Engineer: Which surface of the target, a periplasmic heavy metal sensor from Cytophagales, does this 94-residue minibinder cover?

Target: MKKSFIILALVSLSAASAHAQVPAPTAAMQAAVSSQTQRLTQELGLSADQQTRLRKVLLLTRQHMDADRAAHQGDPAGLQTAMAFDRAKSDELIRGVLTPAQYVRYQQNKAARIGQLHTVAH

Starting binder: MFEKILKFLENLAKEAVEDDEADEVELEVEKKDGKIKIRLEVKKDGVKLINEYENGKSKLKIEGKYKNKVQAEELIDILKEVAKRINEIVKKYQ

Folding the sequences together gives this model.
Amino acid sequence: MKKSFIILALVSLSAASAHAQVPAPTAAMQAAVSSQTQRLTQELGLSADQQTRLRKVLLLTRQHMDADRAAHQGDPAGLQTAMAFDRAKSDELIRGVLTPAQYVRYQQNKAARIGQLHTVAH
Amino acid sequence: MFEKILKFLENLAKEAVEDDEADEVELEVEKKDGKIKIRLEVKKDGVKLINEYENGKSKLKIEGKYKNKVQAEELIDILKEVAKRINEIVKKYQ
Repeated sequence: MKKSFIILALVSLSAASAHAQVPAPTAAMQAAVSSQTQRLTQELGLSADQQTRLRKVLLLTRQHMDADRAAHQGDPAGLQTAMAFDRAKSDELIRGVLTPAQYVRYQQNKAARIGQLHTVAH
Repeated sequence: MFEKILKFLENLAKEAVEDDEADEVELEVEKKDGKIKIRLEVKKDGVKLINEYENGKSKLKIEGKYKNKVQAEELIDILKEVAKRINEIVKKYQ
């Protein structure tokens, strides 16, 4: 929430359409997106054009999720729902950047990265 | 109650991997004498982020070397946000 861009709260009511003015991204967001794009380039064999388009999608996703966190402070269930919606939209946009074969591999790699949780309860 | 806290933490770990904020996640949750103890370890790019929650307090640790200052800021912000969400969910269901 330290990177809150709540200035666009009014825009979120009208954002169902186009979008959705989100606050400018932070340097930390841009660094994270660059690292993520580098990884996906290596995993999927992305072209330079795909890398450019993917960076924009990933950055927009992080900006929207940051706005979700600001809008849902003290509302963990609402936050979870908002972020799930943003992830679904992000995935749709990513699908538009990738070839069908790359998208299948992307989904497979993402599922494989979800680790097994070690839970101890007494 | 405890089940809801556990499901929240498991989802938090899944989100970290799904959002490419973690390479590996290890979550340990212990309930003893009505008190909850949480250890969440996130590994990203050779750096380990540790959140240890006990008795209403979170201890935050970072192990390893950052590649640059911007990476360090992102990791610290993630760790602090996770700590805040853990405190909120435990207080809600305690």

Analyst: It covers an arginine-rich helical surface and the strand at the target's C-terminus. All structures and effects on binding here are computed predictions, not measurements.

Engineer: Is the first step, E to Y at binder position 74, a neutral change as far as binding goes?

Analyst: No, it's predicted to be beneficial, and it becomes the running best. In the binder's second helix, E74 lies against target A28 and A32 and forms a salt bridge with target R62. Tyrosine keeps the alanine contacts and both packs against and hydrogen-bonds to R62. Its ring probably covers this partly nonpolar patch better while still offering a polar group.

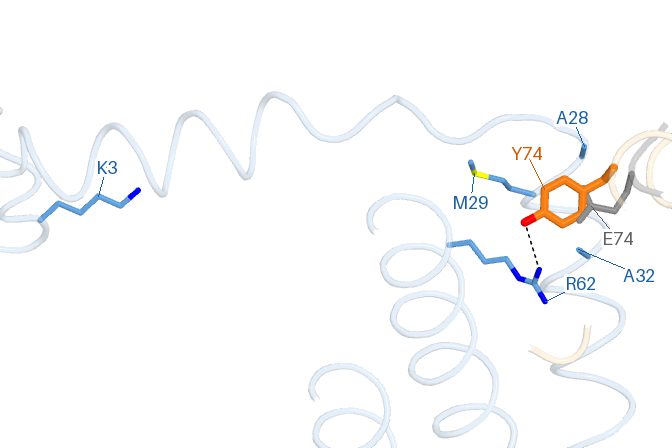
E to Y at position 74, with the old side chain gray, the new one orange, and target residues including A28, A32 and R62 blue. The close-ups each come from a single predicted structure, whose polar contacts are dashed; the text follows the consensus of the predictions, so the two can differ.

Engineer: Characterise the binding outcome of K to R at position 14.

Analyst: Predicted binding is essentially unchanged, so the running best keeps lysine. Either side chain rests on target I114 from the first helix, and the swap preserves both charge and a long aliphatic stem.

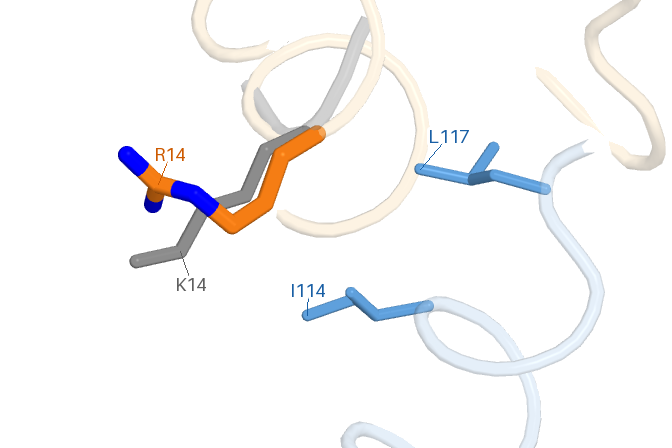
K to R at position 14, beside target I114 and L117.

Engineer: Is binding worse or better with D to Y at position 20, Q to E at 71 and Y to E at 74?

Analyst: Worse, by prediction, so the edits are dropped. Position 20, ending the first helix, trades salt bridges with target R39 and R113 for a hydrogen bond to target R69. Position 71 has little contact either way, while E74 retains only target A28. Undoing the earlier gain at 74 probably contributes.

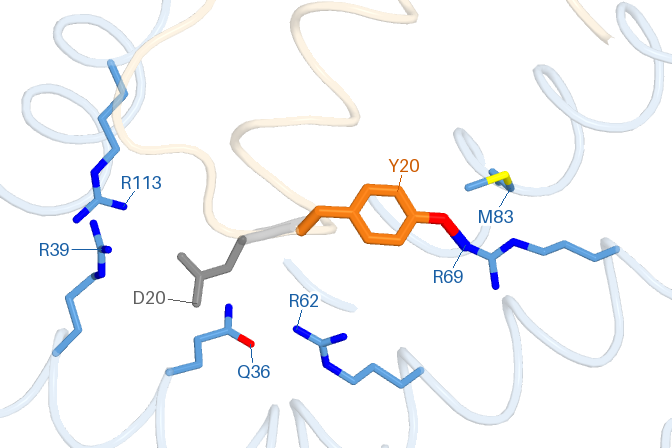
D to Y at position 20, among target R39, R62, R69 and R113.

Engineer: Rate F to I at position 8, V to F at 25 and E to V at 26: helps, hurts, or neutral?

Analyst: Hurts badly in the prediction, and none is kept. In the running best, F8 touches target P76 and Q80, while V25 and E26 in the first strand lie along target L117 and H118. The variant cannot be placed reliably, and no single edit can be blamed.

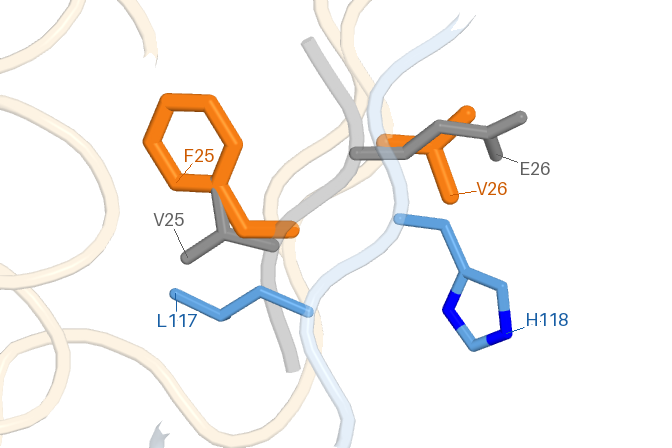
V to F at position 25 and E to V at 26, by target L117 and H118.

Engineer: Is it neutral to change I to D at position 78, R to F at 85 and E to N at 88?

Analyst: No, it's predicted to be highly detrimental, leaving no dependable bound structure, and is discarded. All are in the second helix, where R85 meets target L79 and E88 hydrogen-bonds to the backbone of target G74. I78 has no stable target contact, so a charge there might instead disturb the binder's fold.

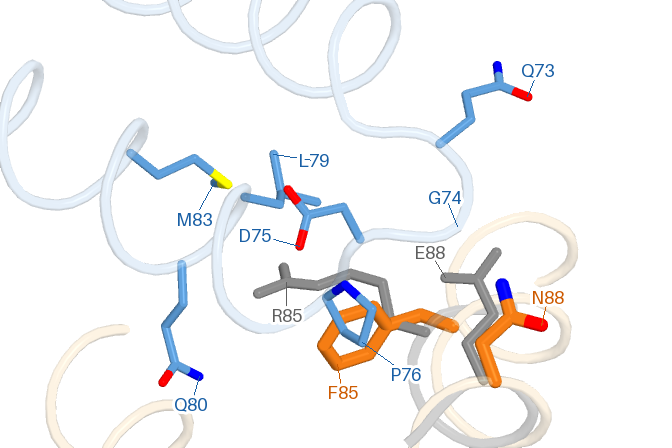
R to F at position 85 and E to N at 88, overlaid on the earlier pose near target G74, P76 and L79.

Engineer: Characterise the outcome of V to W at position 25, E to K at 28 and I to V at 89.

Analyst: Impaired binding is predicted, so the running best stands. W25 keeps valine's packing on target L117 and backbone bond to target H118, and position 28 stays peripheral. The shorter V89 no longer reaches target P76, and binder F8 and N11 lose target Q80. This step cannot separate the causes.

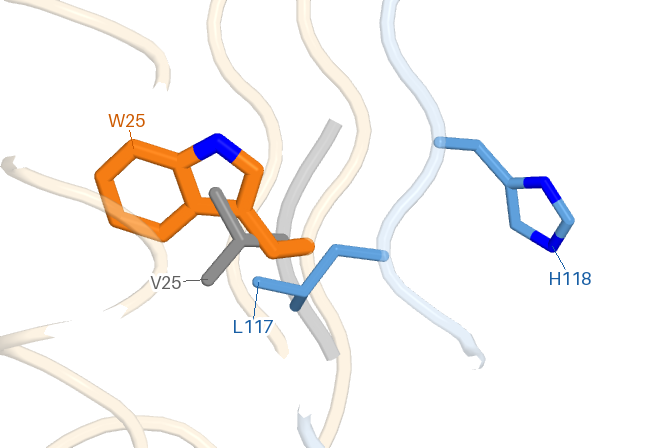
V to W at position 25, next to target L117 and H118.

Engineer: Is binding worse or better with E to D at position 15, E to Q at 18 and A to E at 22?

Analyst: Far worse as modelled, with no convincing placement, so these are dropped. E15 and E18 both form salt bridges with target R87, and the backbone of loop residue A22 bonds to target R113. Shortening one acid, neutralising the other or crowding the loop could each matter.

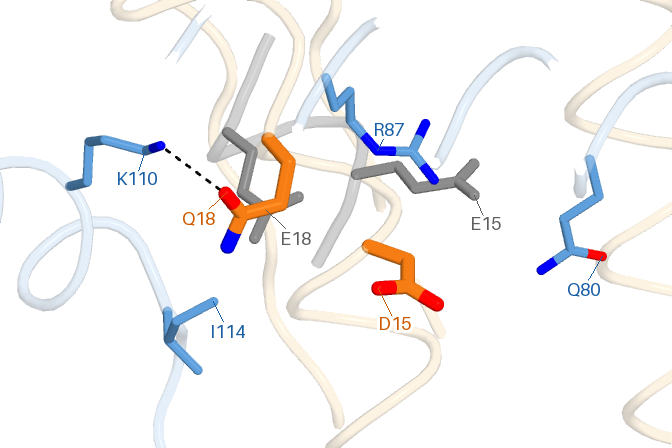
E to Q at position 18 and E to D at 15, near target Q80, R87, K110 and I114.

Engineer: Does changing N to S at position 11, E to Y at 18 and K to F at 92 help, hurt or do neither?

Analyst: It hurts predicted binding and is not kept. The shorter S11 loses asparagine's hydrogen bond to target Q80. Y18 still lies against target R87 but exchanges that salt bridge for a hydrogen bond to target D91, and F92 gains target P76. The gains apparently fail to cover the losses.

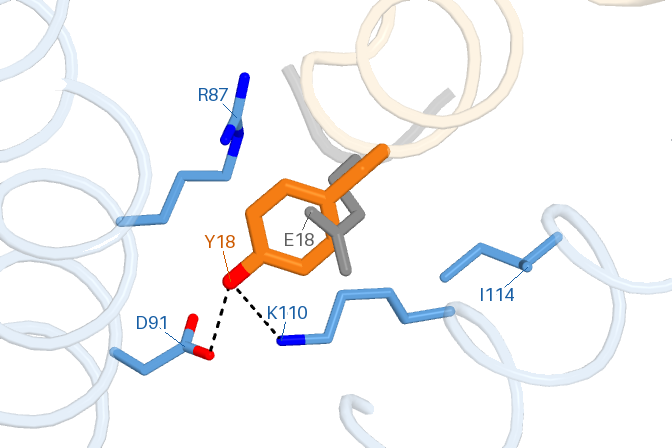
E to Y at position 18, with target R87, D91, K110 and I114.

Engineer: Is the combination of K to R at position 14, D to E at 20 and I to V at 38 neutral?

Analyst: No, it's predicted to be highly beneficial, and all three enter the running best. The longer acid at 20 switches from target R39 and R113 to target R62, while binder E21 gains a hydrogen bond to target Q36. R14 stays on target I114, and position 38 in the second strand makes no lasting target contact. Since R14 alone is neutral, E20 is a plausible cause, though V38 could act through the fold.

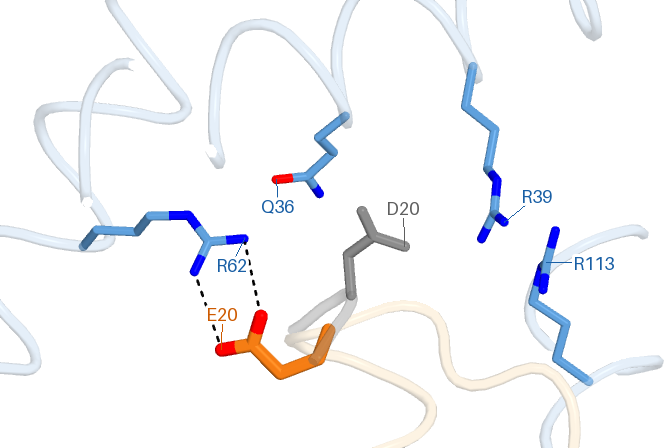
D to E at position 20, among target Q36, R39, R62 and R113.

Engineer: Characterise the binding outcome of L to T at position 27.

Analyst: Severely impaired, by prediction, so leucine stays. L27 pairs its backbone with target H118 and V120 and lays its side chain on target T119. With threonine, no reliable complex emerges. Threonine generally suits strands, so the missing hydrophobic bulk is the likelier problem.

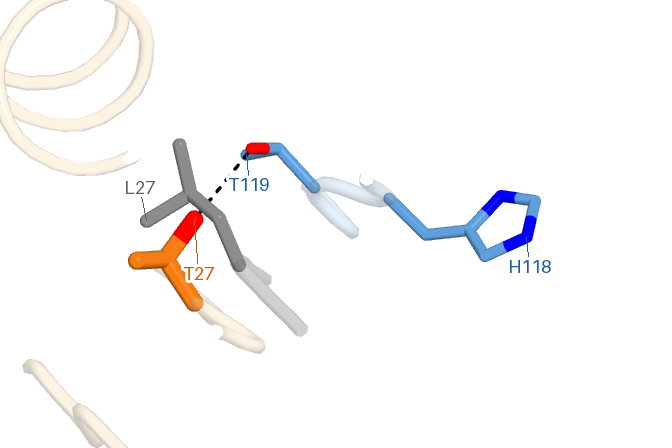
L to T at position 27, beside target H118 and T119.

Engineer: Is binding worse or better with A to I at position 22?

Analyst: Far worse in the prediction, and alanine remains. Either residue only grazes target R113, so the direct contacts don't explain it. Binder E21 loses its backbone bond to target R39, and binder N11 loses target Q80, suggesting that a bulkier loop residue shifts how the binder sits.

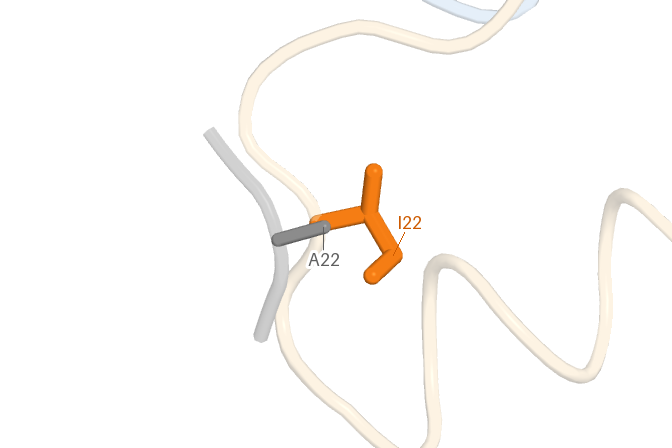
A to I at position 22, with no target residue near enough to draw.

Engineer: Rate R to I at position 14: helps, hurts, or neutral?

Analyst: Neutral, as computed, so the running best keeps arginine. Isoleucine also rests against target I114, which suggests that this contact relies on nonpolar carbon more than on positive charge.

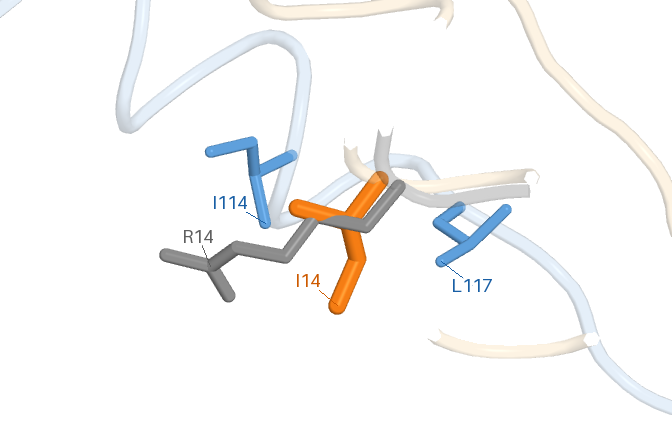
R to I at position 14, by target I114 and L117.

Engineer: Is it neutral to change E to R at position 26, E to D at 81 and Y to F at 93?

Analyst: No, it's predicted to be detrimental and is set aside. R26 packs more closely on target H118, and D81 forms a salt bridge with target R69 where E81 only packs. However, F93 mostly loses tyrosine's contact with target P76, and binder F8 loses that proline too. Binder E21 and D23 also lose bonds to target R39. Which loss matters is unclear.

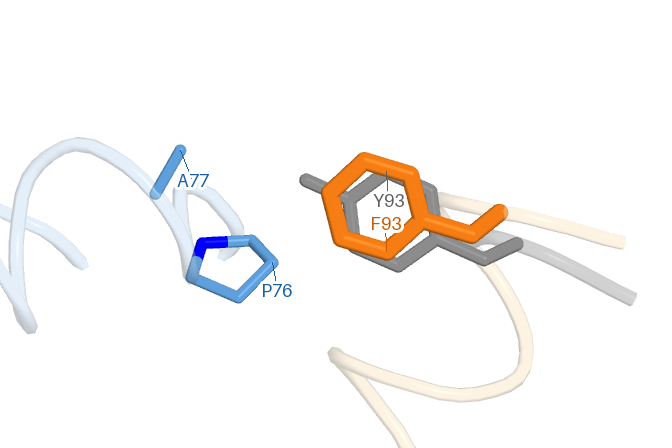
Y to F at position 93, near target P76 and A77.

Engineer: Characterise the outcome of F to R at position 8.

Analyst: Predicted binding is greatly impaired, so the edit is dropped. F8, in the first helix, covers target P76, A77 and Q80. Arginine keeps A77 and hydrogen-bonds to Q80, but both it and binder Y93 lose the proline. A charged group seems poorly suited to this largely nonpolar patch, even with new hydrogen bonds.

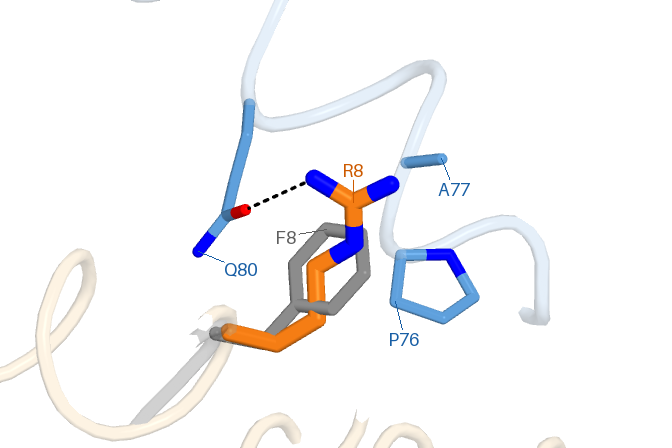
F to R at position 8, facing target P76, A77 and Q80.

Engineer: Is binding to the target worse or better with V to K at position 29?

Analyst: Far worse, as computed, so valine stays. V29 continues the first strand's backbone pairing, bonding to target V120 and H122, whereas the lysine variant has no trustworthy bound arrangement. Lysine has the same backbone groups, so the branched, nonpolar valine probably helps by holding the strand in shape for pairing.

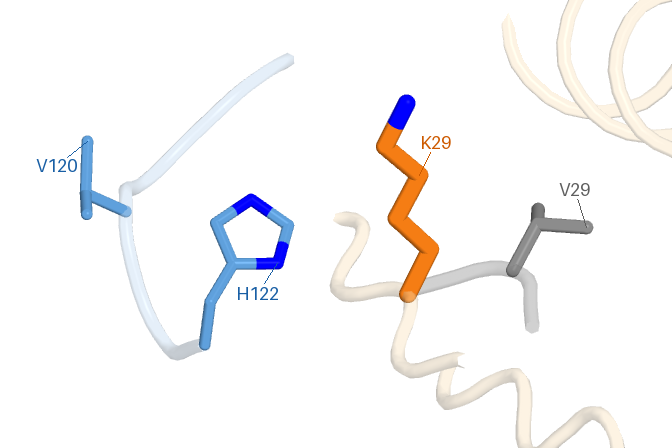
V to K at position 29, beside target V120 and H122.

Engineer: Rate F to L at position 8, A to L at 16 and E to W at 18: helps, hurts, or neutral?

Analyst: Helps, by prediction, and this becomes the running best. W18 gives up the salt bridge to target R87 but still packs against it and target I114, as suits a broad aromatic ring. L8 stays nonpolar, touching only target A77, so losing target P76 is probably not the whole reason arginine fares badly there. Position 16, also in the first helix, has no consistent target contact, so leucine may help internal packing. The credit belongs to the set.

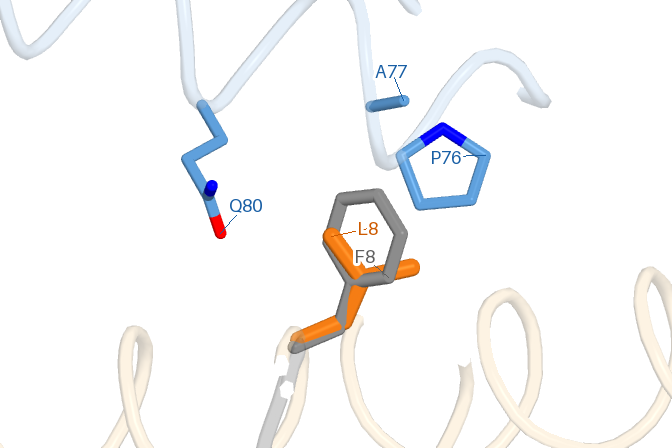
F to L at position 8, near target P76, A77 and Q80.

Engineer: Is V to W at position 25, this time alone, a neutral change?

Analyst: No, it's predicted to be detrimental, and valine is retained. Both residues lie against target L117, but tryptophan loses valine's backbone bonds to target Q116 and H118. Binder A13 also loses target L117, and binder E15 loses target M83. The large ring probably crowds the junction between the strands, which fits the poor predictions for both earlier variants with an aromatic residue here.

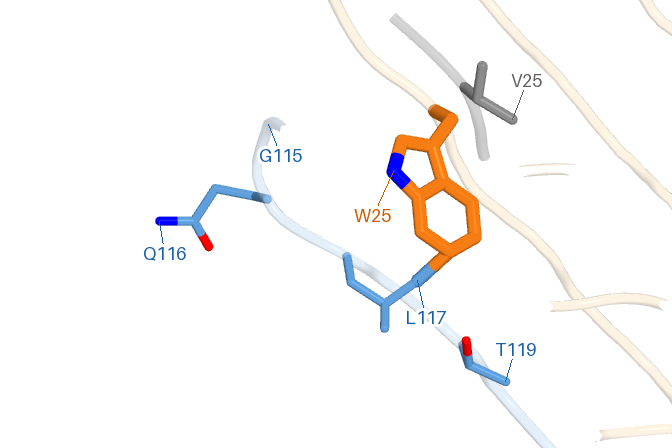
V to W at position 25, alongside target G115, Q116, L117 and T119.

Engineer: Characterise the binding outcome of K to S at position 84.

Analyst: Modelled binding is about the same, so lysine remains. From the second helix, K84 only brushes target Q73, and serine makes no persistent contact. There seems to be little to gain or lose from shortening a side chain at this edge of the interface.

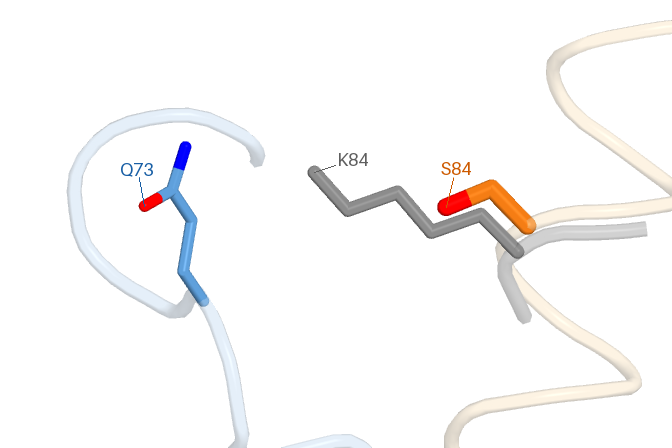
K to S at position 84, near target Q73.

Engineer: Is binding worse or better with R to E at position 14, A to R at 22 and Y to F at 74?

Analyst: Far worse in the prediction, with no credible bound structure, so none is carried forward. In the running best, R14 rests on target I114, the backbone of A22 bonds to target R113, and Y74 hydrogen-bonds to target R62. Phenylalanine lacks the hydroxyl for that bond, arginine adds bulk to the loop, and position 14 reverses its charge. The earlier isoleucine result makes position 22 a suspect, but the edits are not separated here.

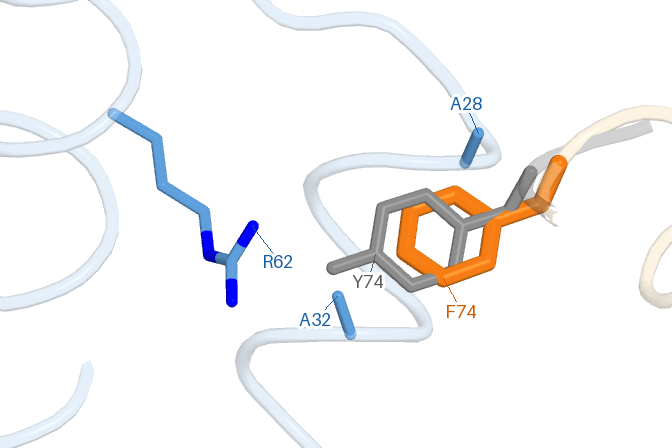
Y to F at position 74, overlaid on the earlier pose near target A28, A32 and R62.

Engineer: Which design comes out best overall?

Analyst: The one carrying L8, R14, L16, W18, E20, V38 and Y74. Its predicted binding is far better than the starting binder's, and its interface is modelled with confidence.

Final binder: MFEKILKLLENLARELVWDEEADEVELEVEKKDGKIKVRLEVKKDGVKLINEYENGKSKLKIEGKYKNKVQAEYLIDILKEVAKRINEIVKKYQ

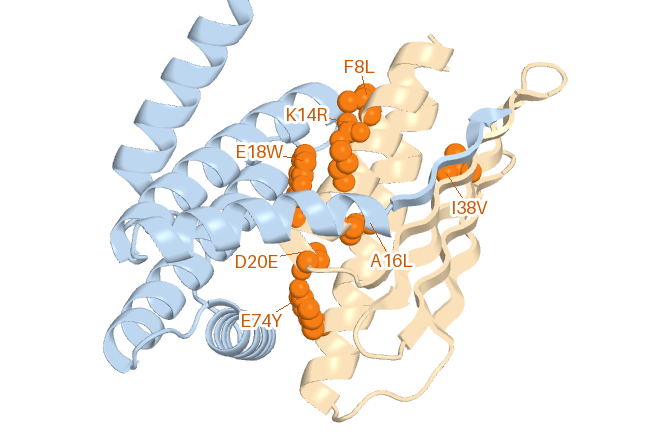
The whole final complex, with the target pale blue, the binder pale orange, and the side chains that differ from the start as orange spheres.

Engineer: What does this target want from a binder?

Analyst: The predictions favor a binder strand that pairs with target Q116 through H122, using the moderately sized hydrophobic residues V25, L27 and V29. Against the target's arginines they favor acids around the end of the first helix, with binder D19, E20 and E21 meeting target R87, R62 and R39 respectively. Tyrosine at binder position 74 suits target A28, A32 and R62 by combining packing with a hydrogen bond. Binder W18 fits against target R87 and I114, though it and E20 are supported only in combination with other edits.

Elsewhere, the predictions favor a nonpolar residue at binder position 8, an aliphatic stretch at 14 to rest on target I114, and a small alanine at 22. Binder N11's hydrogen bond to target Q80 also looks worth keeping, since several poorer variants lose it. They argue against arginine at 8, bulk at 22, an aromatic ring at 25, and polar or charged replacements at 27 and 29.